Q: The target is transcription elongation factor GreA from Candidatus Uhrbacteria, possibly just one domain of it, and the binder is an antibody Fv.

Target sequence: MATYLSAEAFEQMKIELEHRKKIIRREISEKILHAKEMGDLSENFEYQTAKEEQSLNETRIMEIESILYDVVLVKNSQGASRIALGTTFIVETEGKKKTYSLVGSNEANPLEGKISNESPIGIAFLDKKKGDKVEFEAPSGVIKYTILDIF

Starting Fv: VH: QVQLQQSGPRLVRPSQTLSLTCAISGDSITSKSVAWSWIRQSPSRGLEWLGRTWYVRGWYDDYAVSVKSRITVNPDTSRNQFTLQLNSVTPEDTALYYCAREDVDKETGSSYIAYWGQGTLVTVSS VL: QSALTQPASVSGSPGQSITISCTGTSSDVGGSDGISWYQQHPDKAPKVLLYEVSKRASGVSSRFSGSKSGNTASLTISGLQAEDQADYHCSSGYEDSPIVFGGGTKLTVL

Here is the predicted structure of the unmutated complex.
């Protein structure tokens, strides 16, 4: 199954992959080693936290490697014009800026601004372009966004 | 005072549909700046938010990825209640289920569980 | 996943102050105002104590306070009492996203 990326997105994934393999992996290993010096590992909060970080980092590394293994580069279609799955974009609402990434439901992490393309807010942004005004009917009321930039 | 009263069967067989009802007193299901949610709790998963429904010029909902293919939360304005439907259950759906009212801050959009139902322990077993 | 991490248990003696931590990534805690705390006694539903980091819910004693520093939110209980023995859960949430809960902390009053 081929994954289609712009040249810029491809480079960003390569940069993320190297950072996770060279820097983050080492930092996590140091946290694990430090936690082991504290004693009983089964009740060691620091150790359990570090192991969870390790699992998440290794999973992301495998995901990126899988994508890059079967990638097809596409010219200028992904970051240039319209919000789609895999797009990162900046919006403005009531004078405040927010950064979102539109991702698949399995990759959604609302605390990191990764919104599902199947969620109500994700659907509201799908296929919009720079300068578009978007409304989202949130529990607090209708929120109006202006799309400032797409990557 | 807002109160959430749960009802529904406590035993469900695998592959069937889990259905729970939450009756609201002291508030309207169409109240502004709130959402109506289901949360479950198990020893292995802790507290797990399942989904919400809310009213703003119409009804909207949002569901956790883990259950999105199987879940529906239905408001009933005439009875001032909302239901959870979870299809195709397995023993891993055994949990203590809570209905809840989420309160949302209009300025920040932050959300928290202001009121909880009493809880219904649902066992999925043959 | 970027779960919120709490210690599994904490303990204290009556009259002492204790603090329960809730740690996430910078986007989970450091950048979020949607941090809440819930108290849950055995066989009871949770009850909100704090929301938006430090705001106390109606009827909640001023002995409960909250703060956030870096990626860690903290619940502090001063003047510890026997009835404070319970499970404590933190959460983070916004209206446009699922609510994320921590693993919970069992507080034992000695």
């Amino acid at each position: 199954m081929a994954t289609y990326l712009s040249a810029e997105a491809f480079e960003q994934m390569k940069i993320e992959l190297e950072h996770r393999k060279k820097i983050i992996r080492r930092e996590i290993s140091e946290k694990i080693l430090h936690a082991k010096e504290m004693g009983d590992l089964s009740e060691n909060f620091e150790y359990q936290t570090a192991k969870e970080e390790q699992s998440l980092n290794e999973t992301r590394i495998m995901e990126i490697e899988s994508i890059l293994y079967d990638v097809v580069l596409v010219k200028n279609s992904q970051g240039a014009s319209r919000i789609a799955l895999g797009t990162t974009f900046i919006v403005e609402t009531e004078g405040k800026k927010k950064t979102y990434s539109l991702v698949g439901s399995n990759e959604a992490n609302p605390l990191e601004g990764k919104i599902s393309n199947e969620s109500p807010i994700g659907i509201a942004f799908l296929d919009k372009k720079k300068g578009d005004k978007v409304e989202f009917e949130a529990p607090s009321g209708v929120i109006k966004y202006t799309i400032l930039d797409i990557f | 005072q807002v109160q959430l009263q749960q009802s529904g069967p406590r035993l469900v067989r695998p592959s069937q549909t889990l259905s729970l009802t939450c009756a609201i007193s002291g508030d309207s299901i169409t109240s502004k700046s709130v959402a109506w949610s289901w949360i479950r709790q198990s020893p292995s998963r802790g507290l797990e938010w399942l989904g919400r429904t809310w009213y703003v010029r119409g009804w909207y909902d949002d569901y956790a990825v883990s259950v999105k293919s199987r879940i529906t939360v239905n408001p009933d304005t005439s009875r001032n209640q909302f239901t959870l439907q979870l299809n195709s259950v397995t023993p891993e759906d055994t949990a203590l289920y809570y209905c809840a009212r989420e309160d949302v801050d209009k300025e920040t959009g932050s959300s928290y569980i202001a009121y909880w139902g009493q809880g219904t322990l649902v066992t999925v077993s043959s | 996943q970027s779960a919120l991490t709490q210690p599994a248990s904490v303990s204290g003696s009556p009259g002492q102050s204790i603090t329960i931590s809730c740690t996430g990534t910078s986007s989970d805690v450091g950048g979020s105002d949607g941090i809440s705390w819930y108290q849950q006694h055995p066989d009871k539903a949770p009850k909100v104590l704090l929301y938006e980091v430090s705001k106390r819910a109606s009827g909640v004693s001023s002995r409960f306070s909250g703060s956030k520093s870096g990626n860690t939110a903290s619940l502090t209980i001063s003047g510890l009492q026997a009835e404070d023995q319970a499970d404590y859960h933190c959460s983070s949430g916004y209206e446009d996203s699922p609510i994320v809960f921590g693993g919970g902390t069992k507080l034992t009053v000695l």

Where does the antibody sit?

A: It covers the target's strand and loop from E135 to G141, with further contacts around P110, L111, Y100 and I121. Numbering runs sequentially along each chain, and antibody residues are always marked heavy or light. Every structure and outcome here comes from a computer prediction, with nothing measured in a lab.

Q: What does heavy D61F with light E95L do?

A: Heavy D61 in CDR-H2 only grazes target P120, while light E95 in CDR-L3 rests on A138 and P139 and hydrogen-bonds to S140. The modelled interface deteriorates sharply, leaving no reliable pose. Leucine cannot make those hydrogen bonds, a plausible cause, though either swap could be responsible.

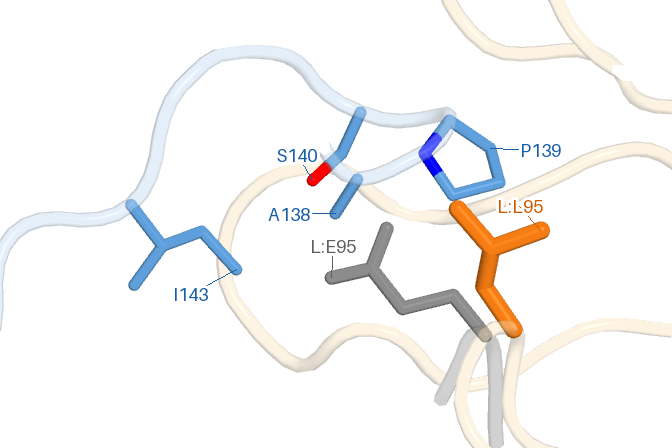
Light E95L is overlaid on the earlier pose, with the old side chain gray, the new one orange, and target A138, P139, S140 and I143 blue. Throughout, dashed lines are the polar contacts of just the one model drawn; the discussion ignores those that don't recur across predictions.

Q: And heavy Y60D with light D96Y?

A: Heavy Y60 hydrogen-bonds to target E137; light D96 does so to target Y100 and lies against I121 and F136. Predicted binding is far weaker, and the placement becomes uncertain. Aspartate may repel E137, and tyrosine may crowd the patch around F136.

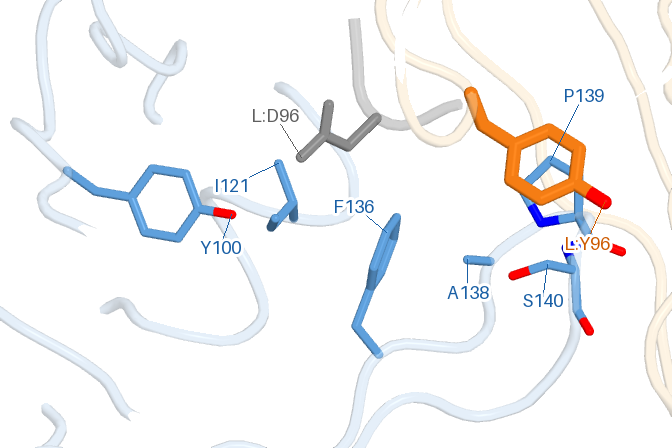
Light D96Y is overlaid on the earlier pose beside target Y100, I121 and F136.

Q: What about light E95A/P98L?

A: Light E95 holds the target's S140 loop, and light P98 sits against target P110. This mutant is a much poorer predicted binder, with no dependable pose. Alanine gives up the hydrogen bonds, and losing proline may loosen CDR-L3.

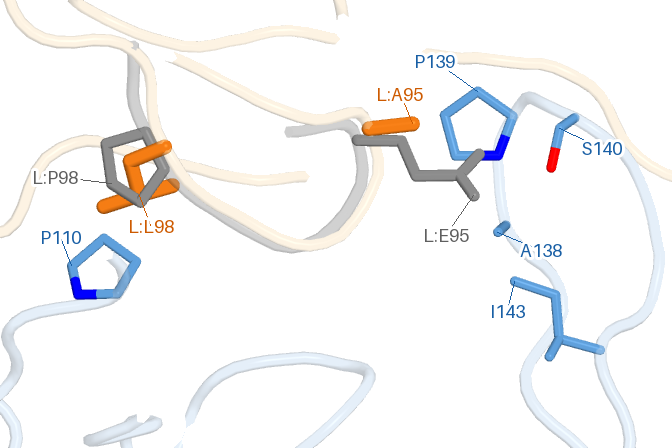
Light E95A/P98L is overlaid on the earlier pose near target P110, P139 and S140.

Q: How does heavy S33L/Y60K/K106T with light P98L fare?

A: Heavy S33 in CDR-H1 shares a backbone hydrogen bond with target P139, heavy Y60 meets E137, heavy K106 in CDR-H3 brushes S140, and light P98 touches P110. The combination is predicted to be very harmful. No trustworthy structure remains to explain why, although light P98L now appears in two poor mutants.

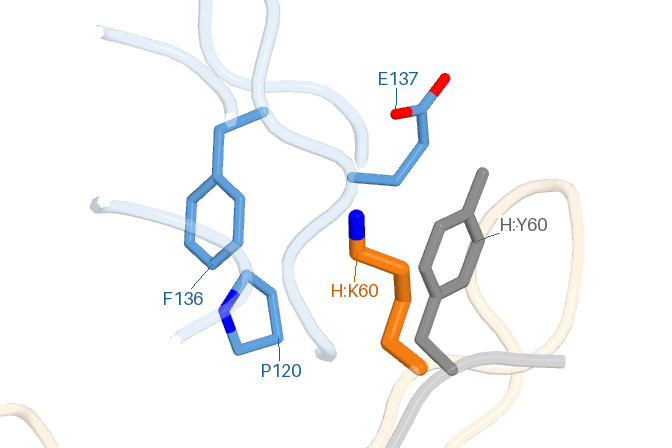
Heavy Y60K is overlaid on the earlier pose with target P120, F136 and E137.

Q: What happens with heavy W54Y/D61I?

A: Heavy W54 in CDR-H2 hydrogen-bonds to the backbone of target E137 and covers A138 and P139; heavy D61 hardly reaches P120. Predicted binding is weaker, and the pose is unresolved. Tyrosine probably cannot match both the broad ring and the hydrogen-bond geometry of tryptophan, but the other swap may contribute.

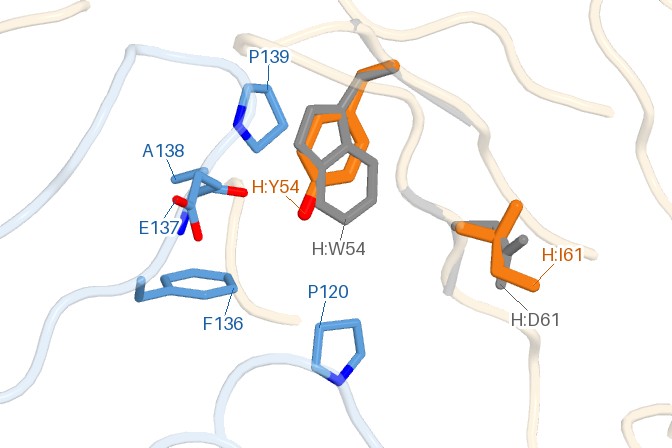
Heavy W54Y/D61I is overlaid on the earlier pose near target P120, E137, A138 and P139.

Q: And heavy W54F/V56Y?

A: Heavy W54 lies along target E137 to P139, and heavy V56 touches P139 and G141. The modelled interface deteriorates severely, with no settled arrangement. Phenylalanine has no side-chain donor for the hydrogen bond, and tyrosine may be too bulky a replacement for valine.

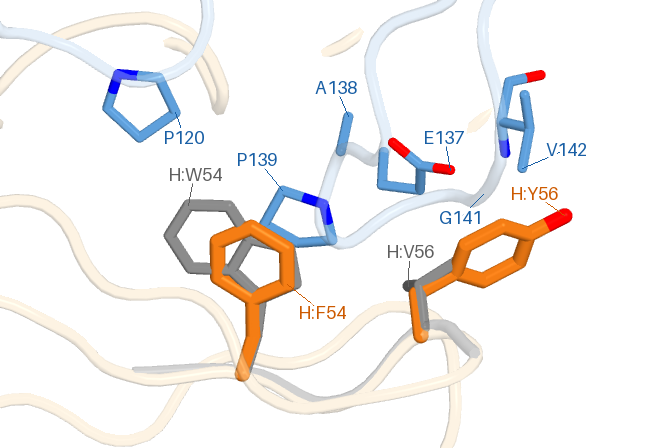
Heavy W54F/V56Y is overlaid on the earlier pose against target E137, P139 and G141.

Q: What comes of heavy S33T with light E95Q?

A: Both old residues hold the same target loop, heavy S33 at P139 and light E95 at A138 to S140. The result is a poorer predicted binder that cannot be placed reliably. Both swaps are conservative, so this region may be sensitive to an added methyl group or a lost charge. The starting design is still the baseline.

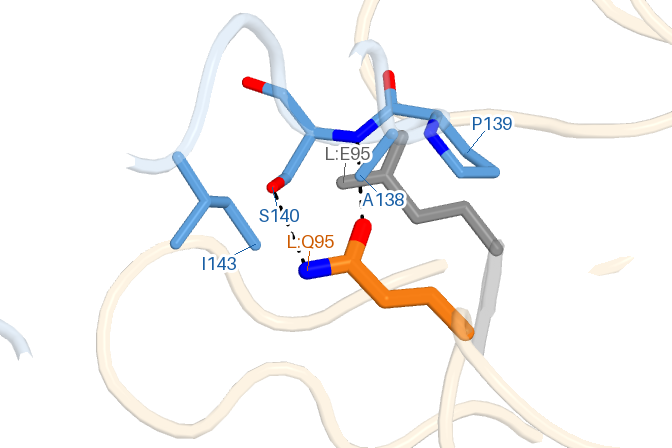
Light E95Q is shown with target A138, P139, S140 and I143.

Q: How about heavy V56L with light D28W?

A: Heavy V56 contacts target P139 and G141, and light D28 in CDR-L1 lies against L111. The modelled interface improves greatly, and this becomes the baseline. Heavy L56 touches E137 and G141, while light W28 stays on L111. Light D96 gains a hydrogen bond to target Y145, and heavy Y60 loses its bond to E137. Tryptophan plausibly suits a hydrophobic leucine better than aspartate does, though this mutant cannot separate the swaps.

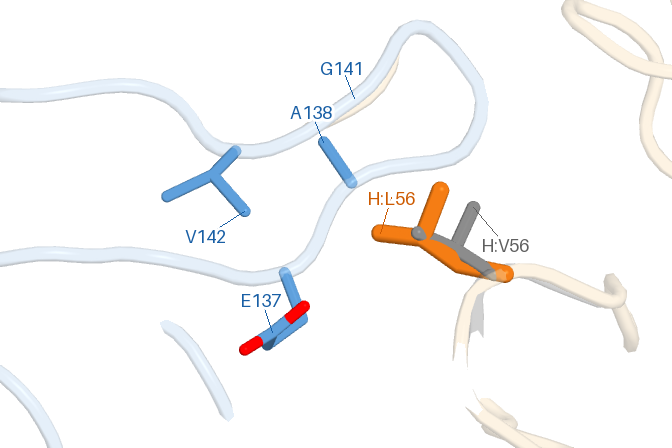
Heavy V56L is shown by target E137, G141 and V142, with the old binder overlaid on the new pose.

Q: What does heavy L56V with light D96L do from there?

A: Heavy L56 touches target E137 and G141; light D96 hydrogen-bonds to Y100 and Y145 and contacts I121 and F136. Predicted binding is weaker, so neither swap stays. The pose shifts, leaving heavy V56 on E137 alone and light L96 on P110 and F136. Heavy Y60 regains its bond to E137, but heavy W54 loses packing there. Losing the bonds to the target tyrosines may outweigh the gains.

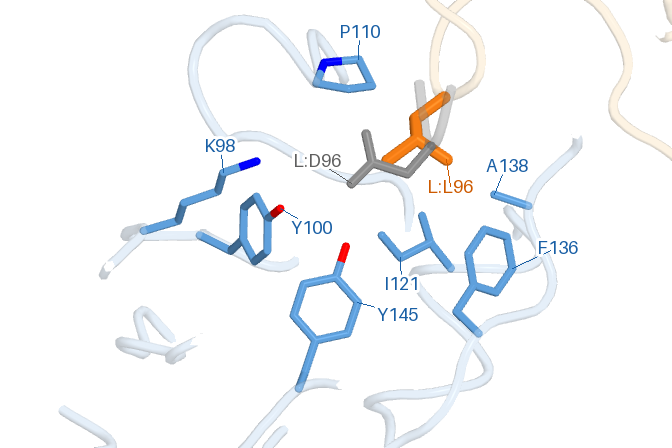
Light D96L is shown among target Y100, P110, I121, F136 and Y145.

Q: And heavy Y60K with light I35L/Y94D/D96L?

A: Heavy Y60 leans on target E137, light I35 and light Y94 have no steady contact, and light D96 bonds to Y100 and Y145. This is a better predicted binder, and all four swaps join the baseline.

In a shifted pose, heavy K60 forms a salt bridge with E137, light L35 reaches L111, light D94 meets P110, and light L96 lies on I121 and F136. Charge pairing and wider hydrophobic contact probably help. Heavy Y60K and light D96L each appear in poorer mutants too, so their company seems to matter.

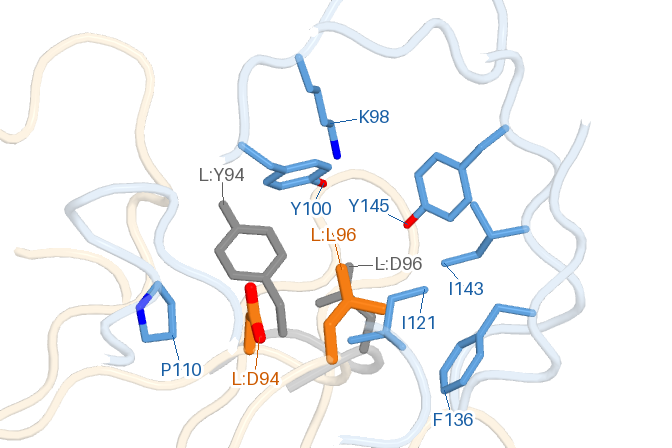
Light Y94D/D96L is shown with target Y100, P110, I121 and F136.

Q: What is the effect of heavy L56V/D103N?

A: Heavy L56 now touches target E137, G141 and V142, while heavy D103 in CDR-H3 has no lasting contact. Predicted binding is about the same, and the baseline stays. Heavy V56 gives up V142, heavy N103 remains out of contact, and heavy R57 gains a salt bridge with E135. Leucine seems dispensable, which points to light D28W for the earlier large gain.

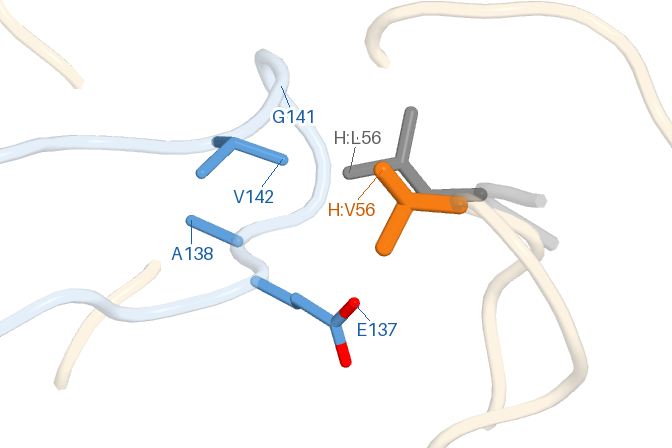
Heavy L56V is shown beside target E137, A138, G141 and V142.

Q: What if heavy L56V comes with light G93L?

A: Heavy L56 has those same contacts, and light G93 in CDR-L3 just skims target P110. The pair is predicted to be very harmful, and no credible pose emerges. Since heavy L56V looks harmless in the previous mutant, suspicion falls on light G93L: the loop may need glycine's small size or backbone freedom.

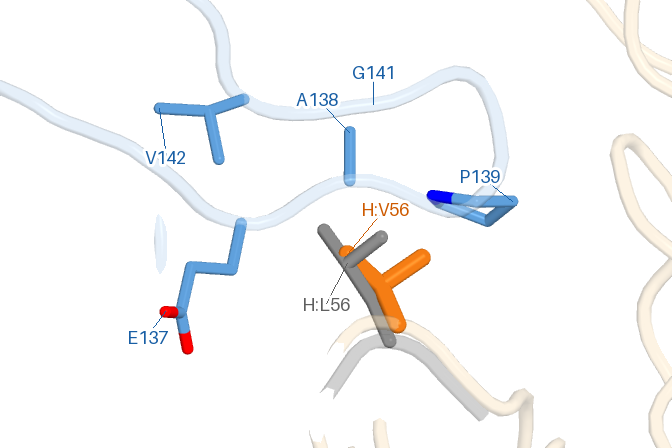
Heavy L56V is overlaid on the earlier pose near target E137, P139, G141 and V142.

Q: And heavy L56V with light I99P?

A: Heavy L56 again starts on target E137, G141 and V142, while light I99 in CDR-L3 makes no steady contact. Predicted binding is stronger, and both swaps enter the baseline. Heavy V56 keeps E137 and G141, and light P99 stays off the target. Elsewhere, heavy R57 pairs with E135, heavy V104 reaches P139, and light L96 adds Y100. Proline may steady CDR-L3 in a useful shape, an indirect effect that its own contacts cannot show.

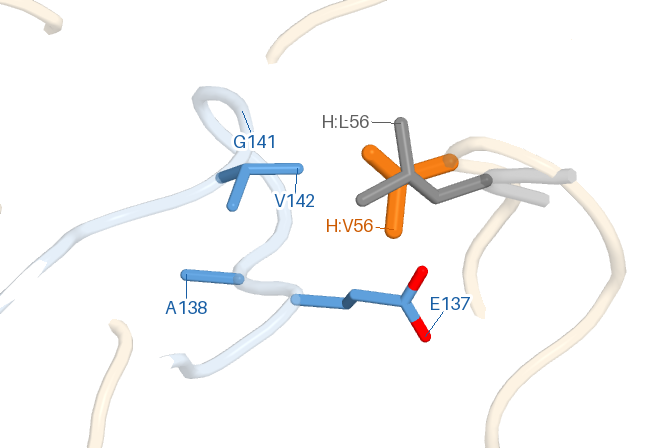
Heavy L56V is shown against target E137, A138, G141 and V142.

Q: How does heavy V56Y with light W28D compare?

A: Heavy V56 sits on target E137 and G141; light W28 contacts L111 and E112 and hydrogen-bonds to the latter. The modelled interface deteriorates greatly. Light D28 holds no steady contact, and light S26 loses its bond to E112. Heavy Y56 adds V142, but heavy R57 loses both V142 and its E135 salt bridge. Removing tryptophan probably loosens CDR-L1, while tyrosine may displace the neighboring arginine.

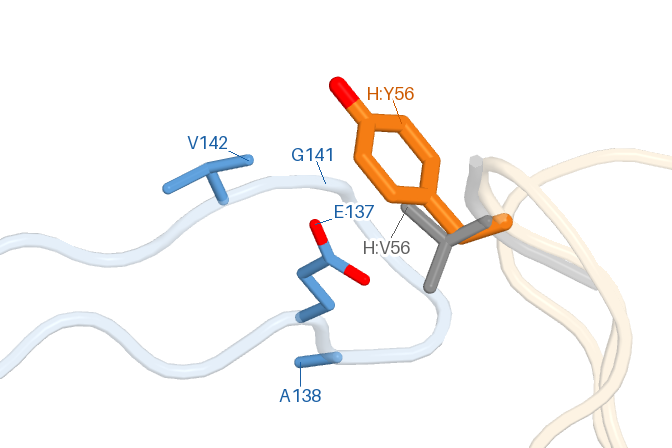
Heavy V56Y is shown with target E137, A138, G141 and V142.

Q: What about heavy V56I/K60E with light G31A/L35Q?

A: Heavy V56 touches target E137 and G141, and heavy K60 pairs with E137. Light G31 grazes P110, L111 and G113, and light L35 rests on L111. Predicted binding is far weaker, with no reliable placement. Glutamate facing E137 and polar glutamine beside L111 are likely liabilities, though no swap is isolated.

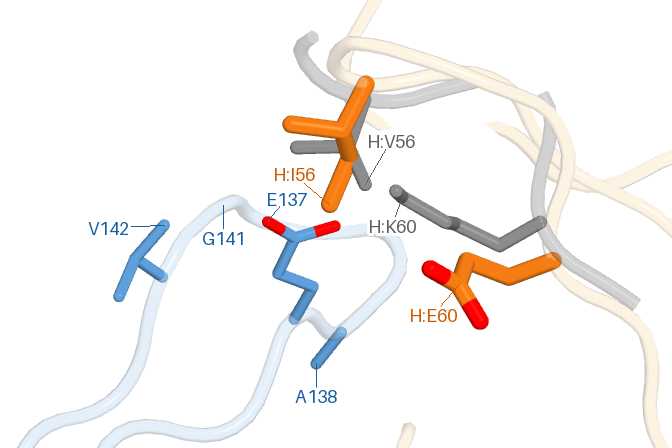
Heavy V56I/K60E is shown near target E137, A138, G141 and V142.

Q: And heavy K60A with light S27T?

A: Heavy K60 makes its salt bridge to target E137. Light S27 lies against K14 and I15 on a target helix, and its backbone hydrogen-bonds to E11. The pair is predicted to be harmful. Heavy A60 loses touch with the target, light T27 only brushes E112, and light S32 leaves P110. Either the missing charge pair or the disturbed CDR-L1 could account for it.

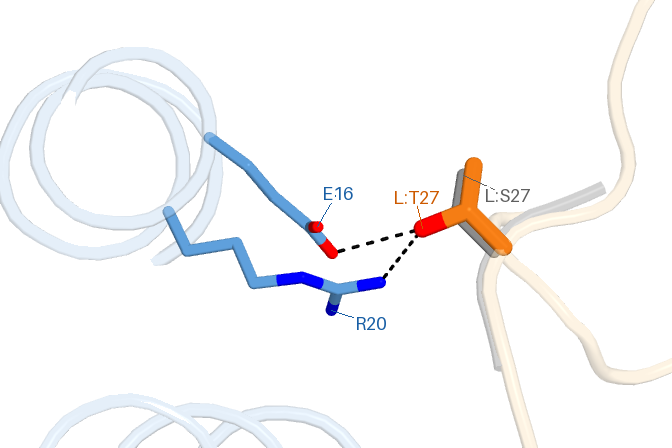
Light S27T is shown with target E16 and R20, with the old binder overlaid on the new pose.

Q: What does heavy K60L with light W28D/E95N/L96Y do?

A: Heavy K60 pairs with target E137, light W28 covers L111 and E112, light E95 holds A138 to S140, and light L96 nestles against Y100, I121 and F136. This mutant is a far poorer predicted binder, without a dependable pose. Disturbing so many anchors together is probably too much, and the blame cannot be divided.

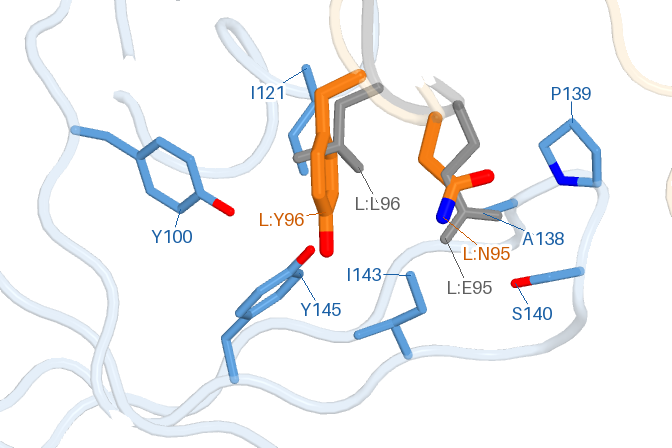
Light E95N/L96Y is overlaid on the earlier pose by target Y100, I121, P139 and S140.

Q: Which design comes out best overall?

A: The baseline carrying heavy Y60K and light D28W/I35L/Y94D/D96L/I99P, with heavy position 56 back at valine. Its modelled interface is confident, and predicted binding is far stronger than at the start.

Its sequence: VH: QVQLQQSGPRLVRPSQTLSLTCAISGDSITSKSVAWSWIRQSPSRGLEWLGRTWYVRGWKDDYAVSVKSRITVNPDTSRNQFTLQLNSVTPEDTALYYCAREDVDKETGSSYIAYWGQGTLVTVSS VL: QSALTQPASVSGSPGQSITISCTGTSSWVGGSDGLSWYQQHPDKAPKVLLYEVSKRASGVSSRFSGSKSGNTASLTISGLQAEDQADYHCSSGDELSPPVFGGGTKLTVL

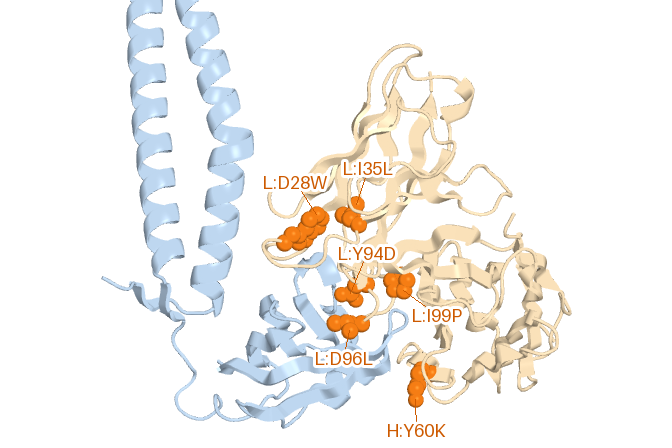
The whole final complex shows the target in pale blue, the binder in pale orange, and side chains that differ from the start as orange spheres.

Q: So what does this target want from a binder?

A: Along the target's acidic strand, the predictions favor positive side chains: heavy R57 for E135 and E137, and heavy K60 for E137. Around the adjoining loop they favor tryptophan at heavy 54, valine or leucine at heavy 56, and light E95 hydrogen-bonding to S140.

On the target's P110 to E112 patch they favor a large aromatic at light 28, supported by light L35 and light D94, with light S27 against the nearby helix. Leucine at light 96 fits target Y100, I121 and F136, at least alongside its companion swaps, and light G93 and light P99 may preserve the shape of that loop.

They disfavor acidic residues at heavy 60, tyrosine at heavy 56 or light 96, a return to aspartate at light 28, and replacing heavy W54, light G93, light E95 or light P98. All of these swaps come in combinations, so each single-position preference remains an inference.